# Shaping a minibinder for a streptococcal PqqD family protein

The starting design is a 69-residue minibinder that lays a short strand alongside a strand of its target, a PqqD family protein from Streptococcus.

Target sequence: MKIKSGYMLNKLGNQFVVVAIGDRSKEFQGMIKLNESASFLWKRLEEEMKQDQLVAALQAEYELSEEVARRDVEAFLAILSQQGILAE

Starting design: NKLKFSSEAKELLEIFLSPLGDGAKEKFLRIIEKKNFSEEKLIKILKKVEKKFESDDIEVFRVEDIFEQ

Predicted complex (target, then binder):
């Protein structure tokens, strides 16, 4: 799975936000506020990643249990999927 | 020029418009013009959005949804 082209991670104050640019802005007109761990996962998903790779990366970076990391990854991916941001 | 507002309103608008792509900016501004918000109401709406940025949750803000409250 990978982020579709045409999305950009920007900063709004101390927060990270995702916006659509170019032709993608016709499909998504808004922004998604990301917390710190979500911005970390976003940057990883700019390349092709499997869910287990994201879980392992989050565990290593934040010293989380597998259960917590998997839950956070699943919640993050569910939001992106609902917004149509993930490529197959 | 219906979008001439005080410094406070202009600053809030710039914060939320600056990260958006051109299509989203245009839609944002068209809704404000169409709804003909008072400066006070616009500031109230934008401060509600800003308060949601205080949470640690992931939040989705679609332009059309911001103005429904």
């Amino acid at each position: 799975m990978k982020i579709k082209s045409g999305y950009m991670l920007n900063k709004l104050g101390n927060q990270f936000v995702v916006v659509a640019i170019g032709d993608r802005s016709k499909e998504f007109q808004g922004m998604i506020k990301l917390n710190e761990s979500a911005s970390f996962l976003w940057k990883r998903l700019e390349e092709e990643m499997k869910q287990d790779q994201l879980v392992a990366a989050l565990q290593a970076e934040y010293e989380l249990s597998e259960e917590v990391a998997r839950r956070d990854v699943e919640a993050f991916l569910a939001i992106l999927s609902q917004q149509g941001i993930l490529a197959e | 020029n219906k979008l001439k507002f005080s410094s406070e309103a202009k600053e809030l608008l710039e914060i939320f418009l600056s990260p958006l792509g051109d299509g989203a900016k245009e839609k944002f501004l068209r809704i404000i013009e169409k709804k003909n918000f008072s400066e006070e109401k616009l500031i109230k709406i934008l401060k509600k959005v800003e308060k949601k940025f205080e949470s640690d949750d992931i939040e989705v803000f679609r332009v059309e949804d911001i103005f429904e409250q």

The binder's E59, F61 and V63 form backbone hydrogen bonds with the target's K33, M31 and Q29, respectively. Nearby, binder I58 rests against the target's helices, while binder F53 lies across its strands. All structures and binding effects here are computed, and it would take experiments to confirm them.

Each round makes swaps in the best design so far, and these carry forward only if predicted binding improves.

## The paired strand and its surroundings

Binder G21 only grazes target A20, while V63 leans on target Q29 and pairs with its backbone. What happens with G21L and V63H?

Computed binding goes down. L21 reaches target I21, and H63 adds target G30 while keeping its hold on Q29. Other contacts disappear, including that of binder I58 with target F76, so the larger side chains may unsettle the fit elsewhere.

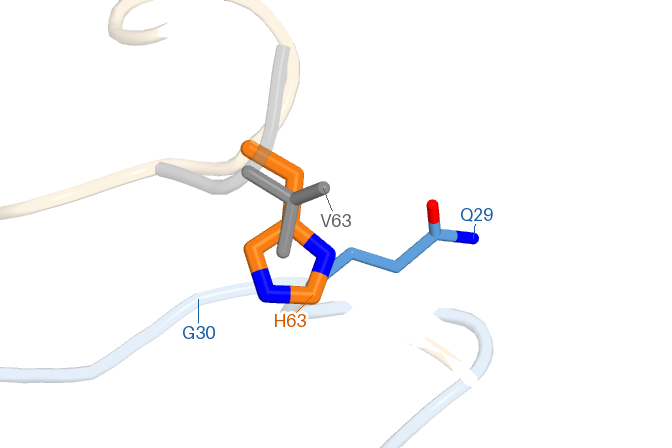
V63H beside target Q29 and G30, with the old side chain in gray, the new one in orange and target residues in blue. Each close-up shows one of several predicted models, with close polar atoms joined by dashes; the text counts only contacts that most of the models share.

Binder D56 hydrogen-bonds through its backbone to target N35. Does lengthening the side chain with D56E matter?

Predicted binding is about the same, so D56 stays. Glutamate keeps both the backbone bond and the negative charge, suggesting that exact length matters little here.

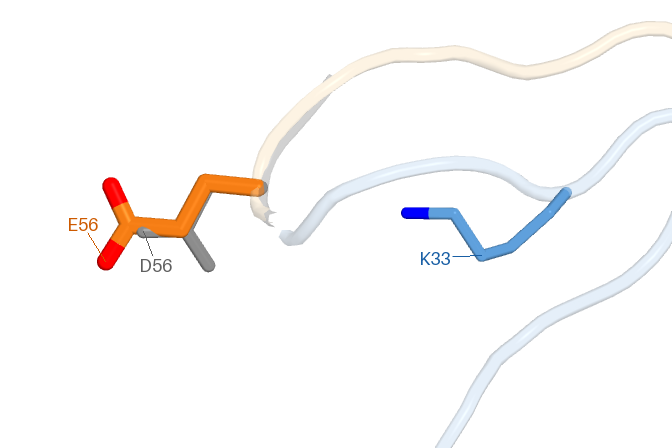
D56E near target K33.

Binder F53 covers target L12, Q15, V17, M31 and K33, with a backbone bond to Q15. I58 touches target A38, F76 and I79, and V60 meets target I32 and Q83. How do F53H, I58M and V60A fare together?

This variant is predicted to bind worse. It cannot be placed reliably on the target, so its contacts are unknown. A more polar ring, a more flexible chain and a smaller side chain could each weaken hydrophobic packing.

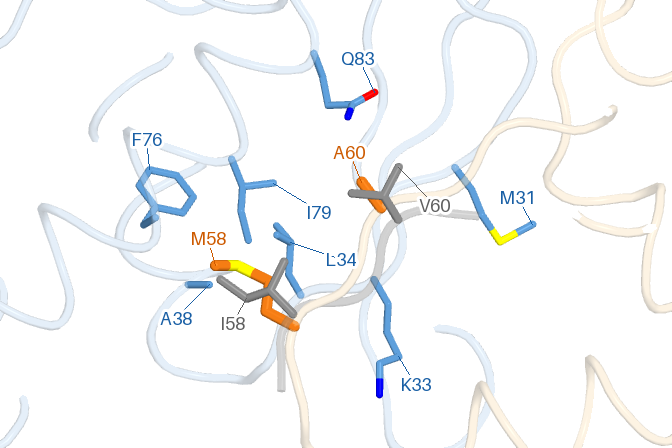
I58M and V60A with target M31, K33, L34, A38, F76, I79 and Q83.

Binder G21 and E64 lie just within reach of target A20 and Q29, respectively, while E59 pairs with and rests against target K33. What comes of G21Y, E59W and E64L?

The result is expected to be a much weaker binder, and its position on the target is uncertain. The added bulk may be hard to accommodate, but no single swap can be blamed.

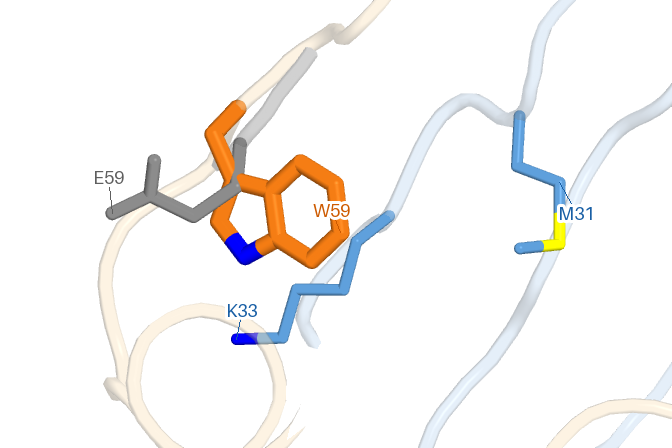
E59W beside target M31 and K33.

Binder K27 touches and hydrogen-bonds to target Q29, and F61 meets target M31 through both backbone and side chain. What do K27R and F61W do?

Computed binding holds roughly level, and neither is kept. R27 preserves the hydrogen bond, and W61 extends over target G30 as well as M31. Binder L20 loses target G30 and F53 loses target V17, so gains and losses may cancel.

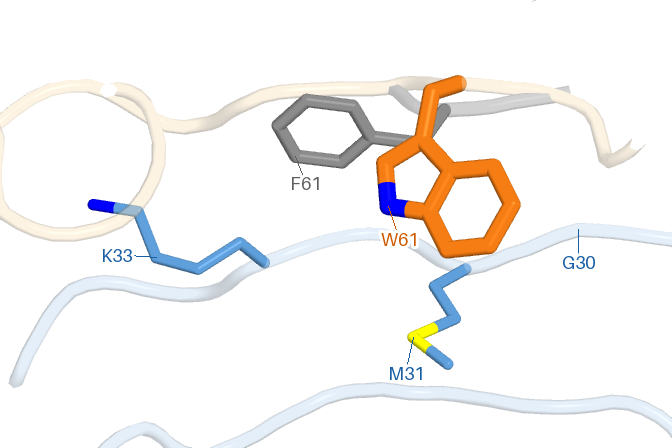
F61W with target G30, M31 and K33.

## The helices facing target L12 and Q29

Binder I15 hardly reaches target L12, and V63 sits against target Q29, backbone bonded to backbone. What should we expect from I15L and V63I?

The pair is predicted to boost binding, and both carry forward. L15 now settles against target L12, while I63 keeps the Q29 contacts. Binder P19 also engages target N10, and F61 reaches target K33. Leucine branches farther from the backbone than isoleucine, which may help it meet the nonpolar L12, though this round cannot separate the swaps.

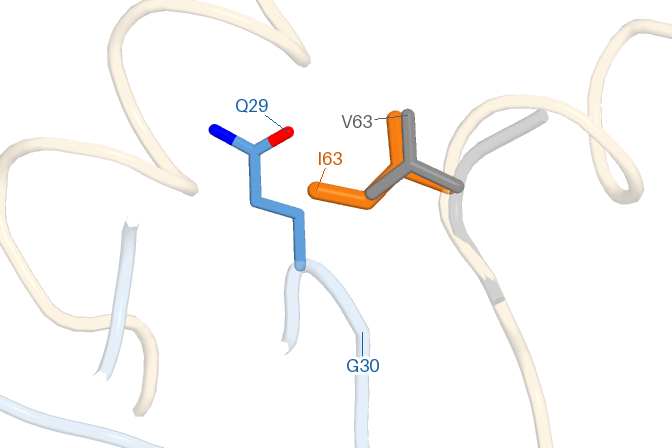
V63I beside target Q29 and G30.

Binder A24 and K27 both touch target Q29, the lysine also through a hydrogen bond, and F53 spans target L12, Q15, V17, M31 and K33. Where do A24N, K27Y and F53M take the design?

It is expected to be a stronger binder and becomes the best design so far. N24 hydrogen-bonds to the backbone of target F28, and both N24 and Y27 lie against Q29. M53 keeps target L12, M31 and K33 but gives up Q15 and V17. A better fit around Q29 may outweigh that smaller footprint, or flexible methionine may itself suit the patch.

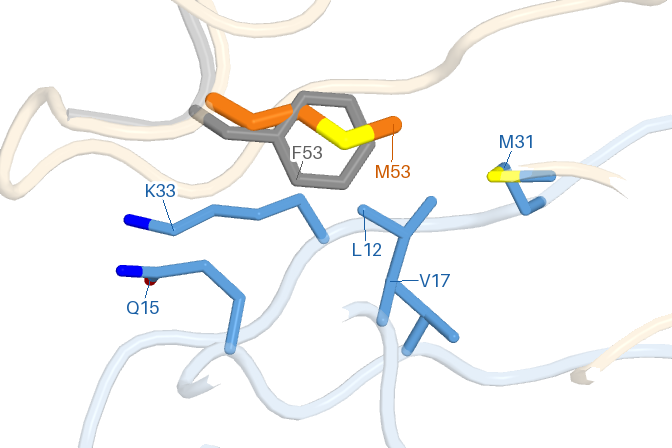
F53M with target L12, Q15, V17, M31 and K33.

Binder D56 still bonds through its backbone to target N35. What if D56N removes the charge while keeping nearly the same shape?

The swap is predicted to diminish binding. The backbone bond survives, although binder F16 loses a contact with target L12 and P19 no longer rests against target N10. Since glutamate was tolerated, negative charge may be what counts, perhaps through attraction to target K33. The direct contacts do not establish this.

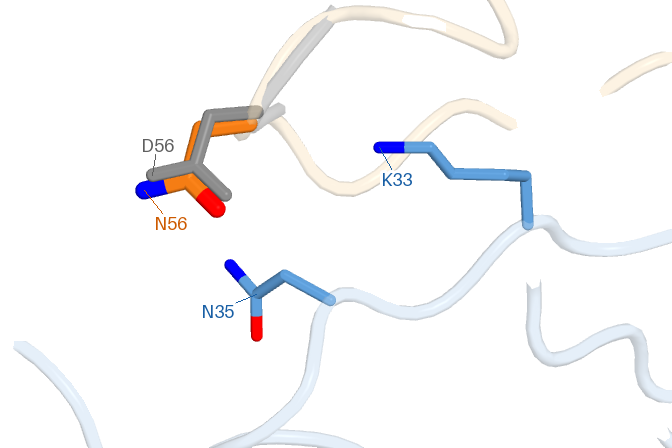
D56N near target K33 and N35.

Binder N24 bonds to target F28 and touches Q29. D57 makes a backbone bond to target K33, and F61 leans on that lysine while pairing with target M31. How does the complex respond to N24G, D57E and F61M?

Computed binding goes down sharply. E57 and M61 keep their backbone bonds, with M61 now resting on M31, but G24 has no lasting contact. Binder L15 and F16 also leave target L12. Glycine removes a hydrogen-bonding side chain and may loosen its helix, though the other swaps could share responsibility.

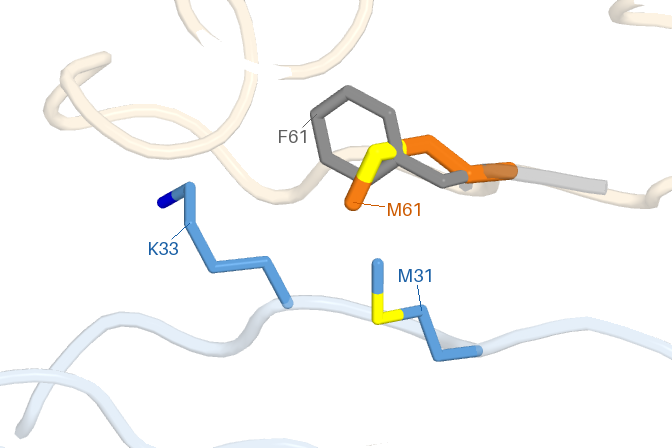
F61M beside target M31 and K33.

Binder L15 lies against target L12. Does L15I, which restores the original isomer, make a difference?

On its own, it is predicted to destabilize the complex. I15 scarcely meets L12, and neighbouring binder F16 loses that contact too. This isolates a contribution from leucine, probably one of shape, since the two side chains have the same atoms.

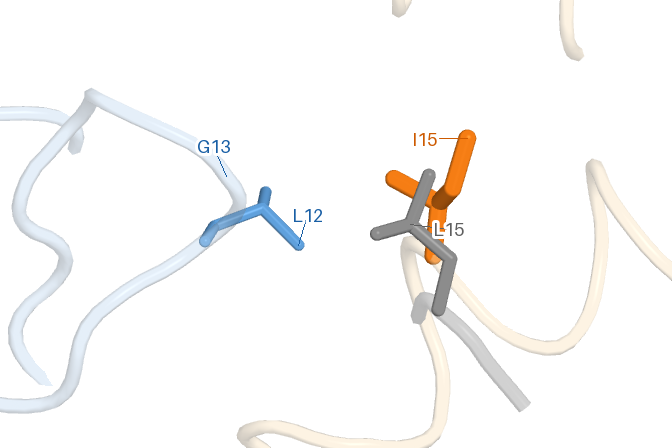
L15I near target L12 and G13.

Binder Y27 rests on target Q29. What follows from Y27D?

The variant is predicted to bind far worse. D27 finds no stable partner on the target, and binder N24 loses its bond to target F28. Lysine, arginine and tyrosine all reach Q29 from here, whereas aspartate is probably too short, and its charge may be unwelcome.

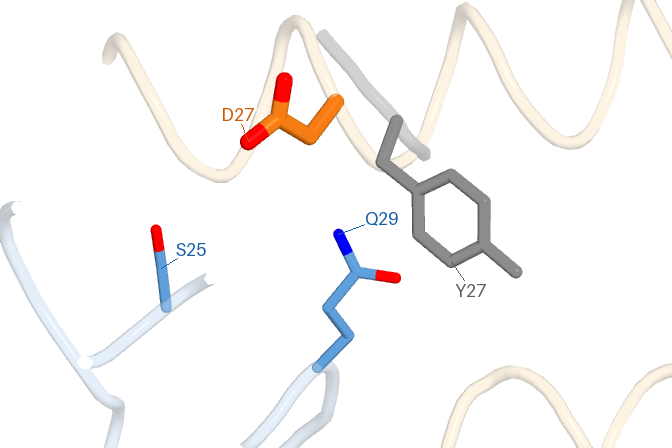
Y27D with target S25 and Q29.

## Along the target from F28 to N35

Binder F16 touches target L12, while S55 and E59 both bond to target K33 through their backbones. What is the effect of F16Y, S55D and E59M?

Together they are predicted to diminish binding. Each new residue keeps its predecessor's contacts, so the contacts leave this result unexplained.

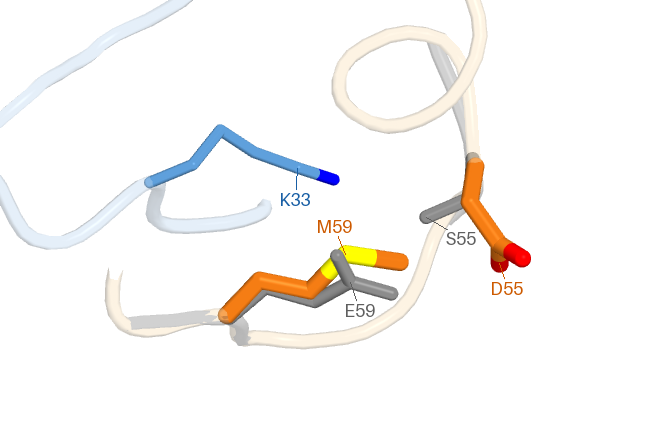
E59M and S55D around target K33.

Binder N24 engages target F28 and Q29, F61 meets target M31 and K33, and R62 lies against target F28 while hydrogen-bonding to Q83. What about N24Y, F61I and R62Q?

Computed binding goes down steeply, and no dependable bound arrangement emerges. Tyrosine may crowd the space that asparagine occupies, and the other swaps remove an aromatic ring and a positive charge. Any of these could contribute.

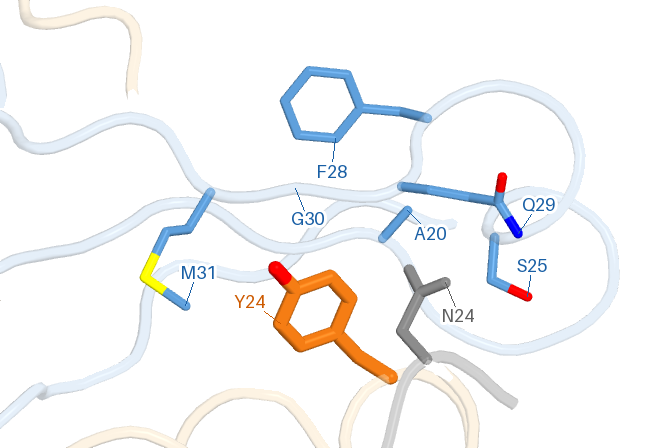
N24Y, laid onto the earlier design's pose, with target A20, S25, F28, Q29, G30 and M31.

Binder N24 bonds to the backbone of target F28 and touches Q29, while I58 nestles among target A38, F76 and I79. What happens when N24Q lengthens one side chain and I58V shortens the other?

This design is expected to be a weaker binder. Q24 bonds instead to the backbones of target A20 and G30. V58 touches target L34 and I79 but loses A38 and F76, and binder L15 and F16 slip off target L12. Valine may underfill the hydrophobic pocket, or the redirected hydrogen bonds may shift the binder.

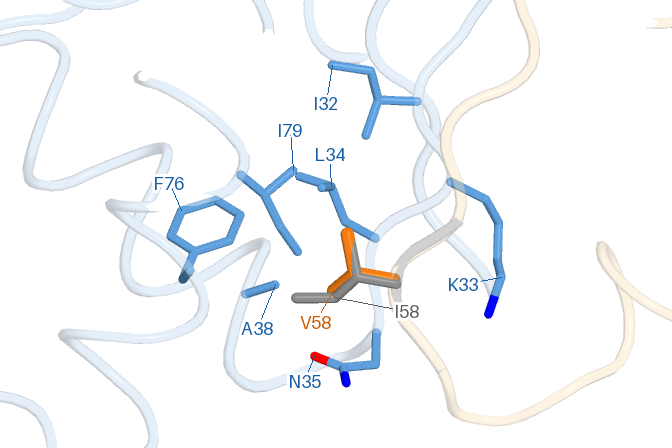
I58V with target I32, K33, L34, N35, A38, F76 and I79.

Binder E59 now meets target K33 only through backbone pairing. What does trimming it with E59A do?

Predicted binding is essentially unchanged, and the swap is set aside. Alanine keeps the pairing, which suggests that glutamate offers little net benefit despite the nearby lysine.

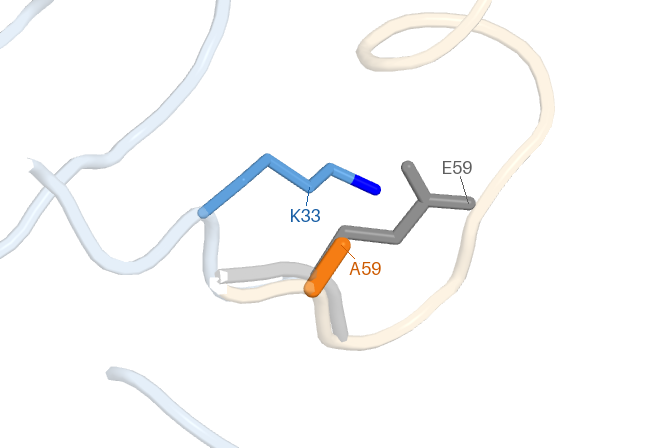
E59A beside target K33.

How does E59I fare at that same site, where the binder's backbone pairs with target K33?

It is predicted to stabilize the complex, and it is kept. I59 shows only the same backbone pairing, while binder F61 regains side-chain contact with target M31 and P19 stops resting on target N10. Isoleucine branches at its beta carbon and favors strand geometry more than glutamate or alanine does, so it may hold the strand in shape for pairing.

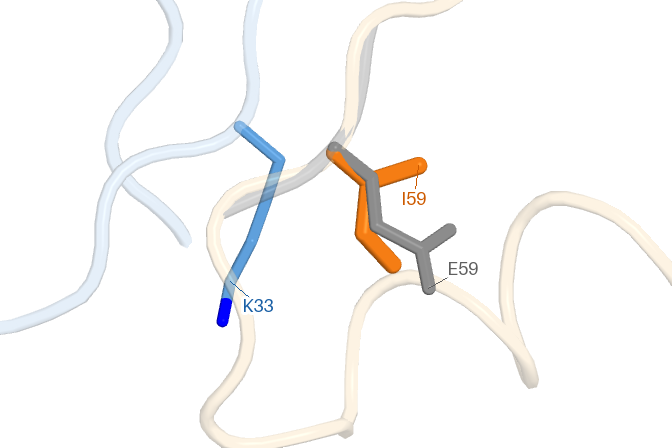
E59I beside target K33.

## The interface as a whole

The overall best design carries I15L, A24N, K27Y, F53M, E59I and V63I. It is predicted to bind far better than the starting design, and its interface is modelled with confidence.

Final design: NKLKFSSEAKELLELFLSPLGDGNKEYFLRIIEKKNFSEEKLIKILKKVEKKMESDDIIVFRIEDIFEQ

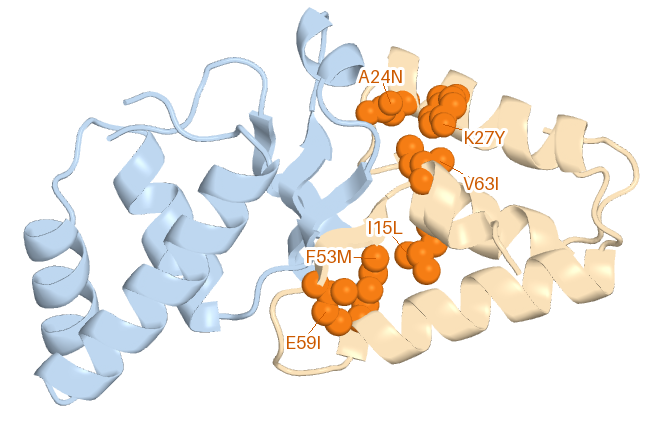
The final complex, with the target in pale blue, the binder in pale orange and side chains that differ from the start as orange spheres.

What, then, does this target want? The predictions favor a binder whose backbone at 59, 61 and 63 pairs with target K33, M31 and Q29, with strand-forming isoleucine at 59. Nonpolar side chains surround that pairing: L15 and F16 meet target L12, M53 and F61 cover target M31 and K33, and I58 and V60 reach the target's helices. Among these, only leucine at 15 is supported by a swap made alone.

Near target Q29, the predictions favor a large side chain such as tyrosine at binder position 27. Asparagine at 24 supplies a hydrogen bond to target F28, though it is only ever changed alongside other residues. In the binder's loop, position 56 appears to prefer a negative charge.

The clearest things to avoid are aspartate at 27, isoleucine at 15 and neutral asparagine at 56. With less certainty, the combined swaps also argue against shrinking I58 or V60, replacing N24, or adding bulk at G21.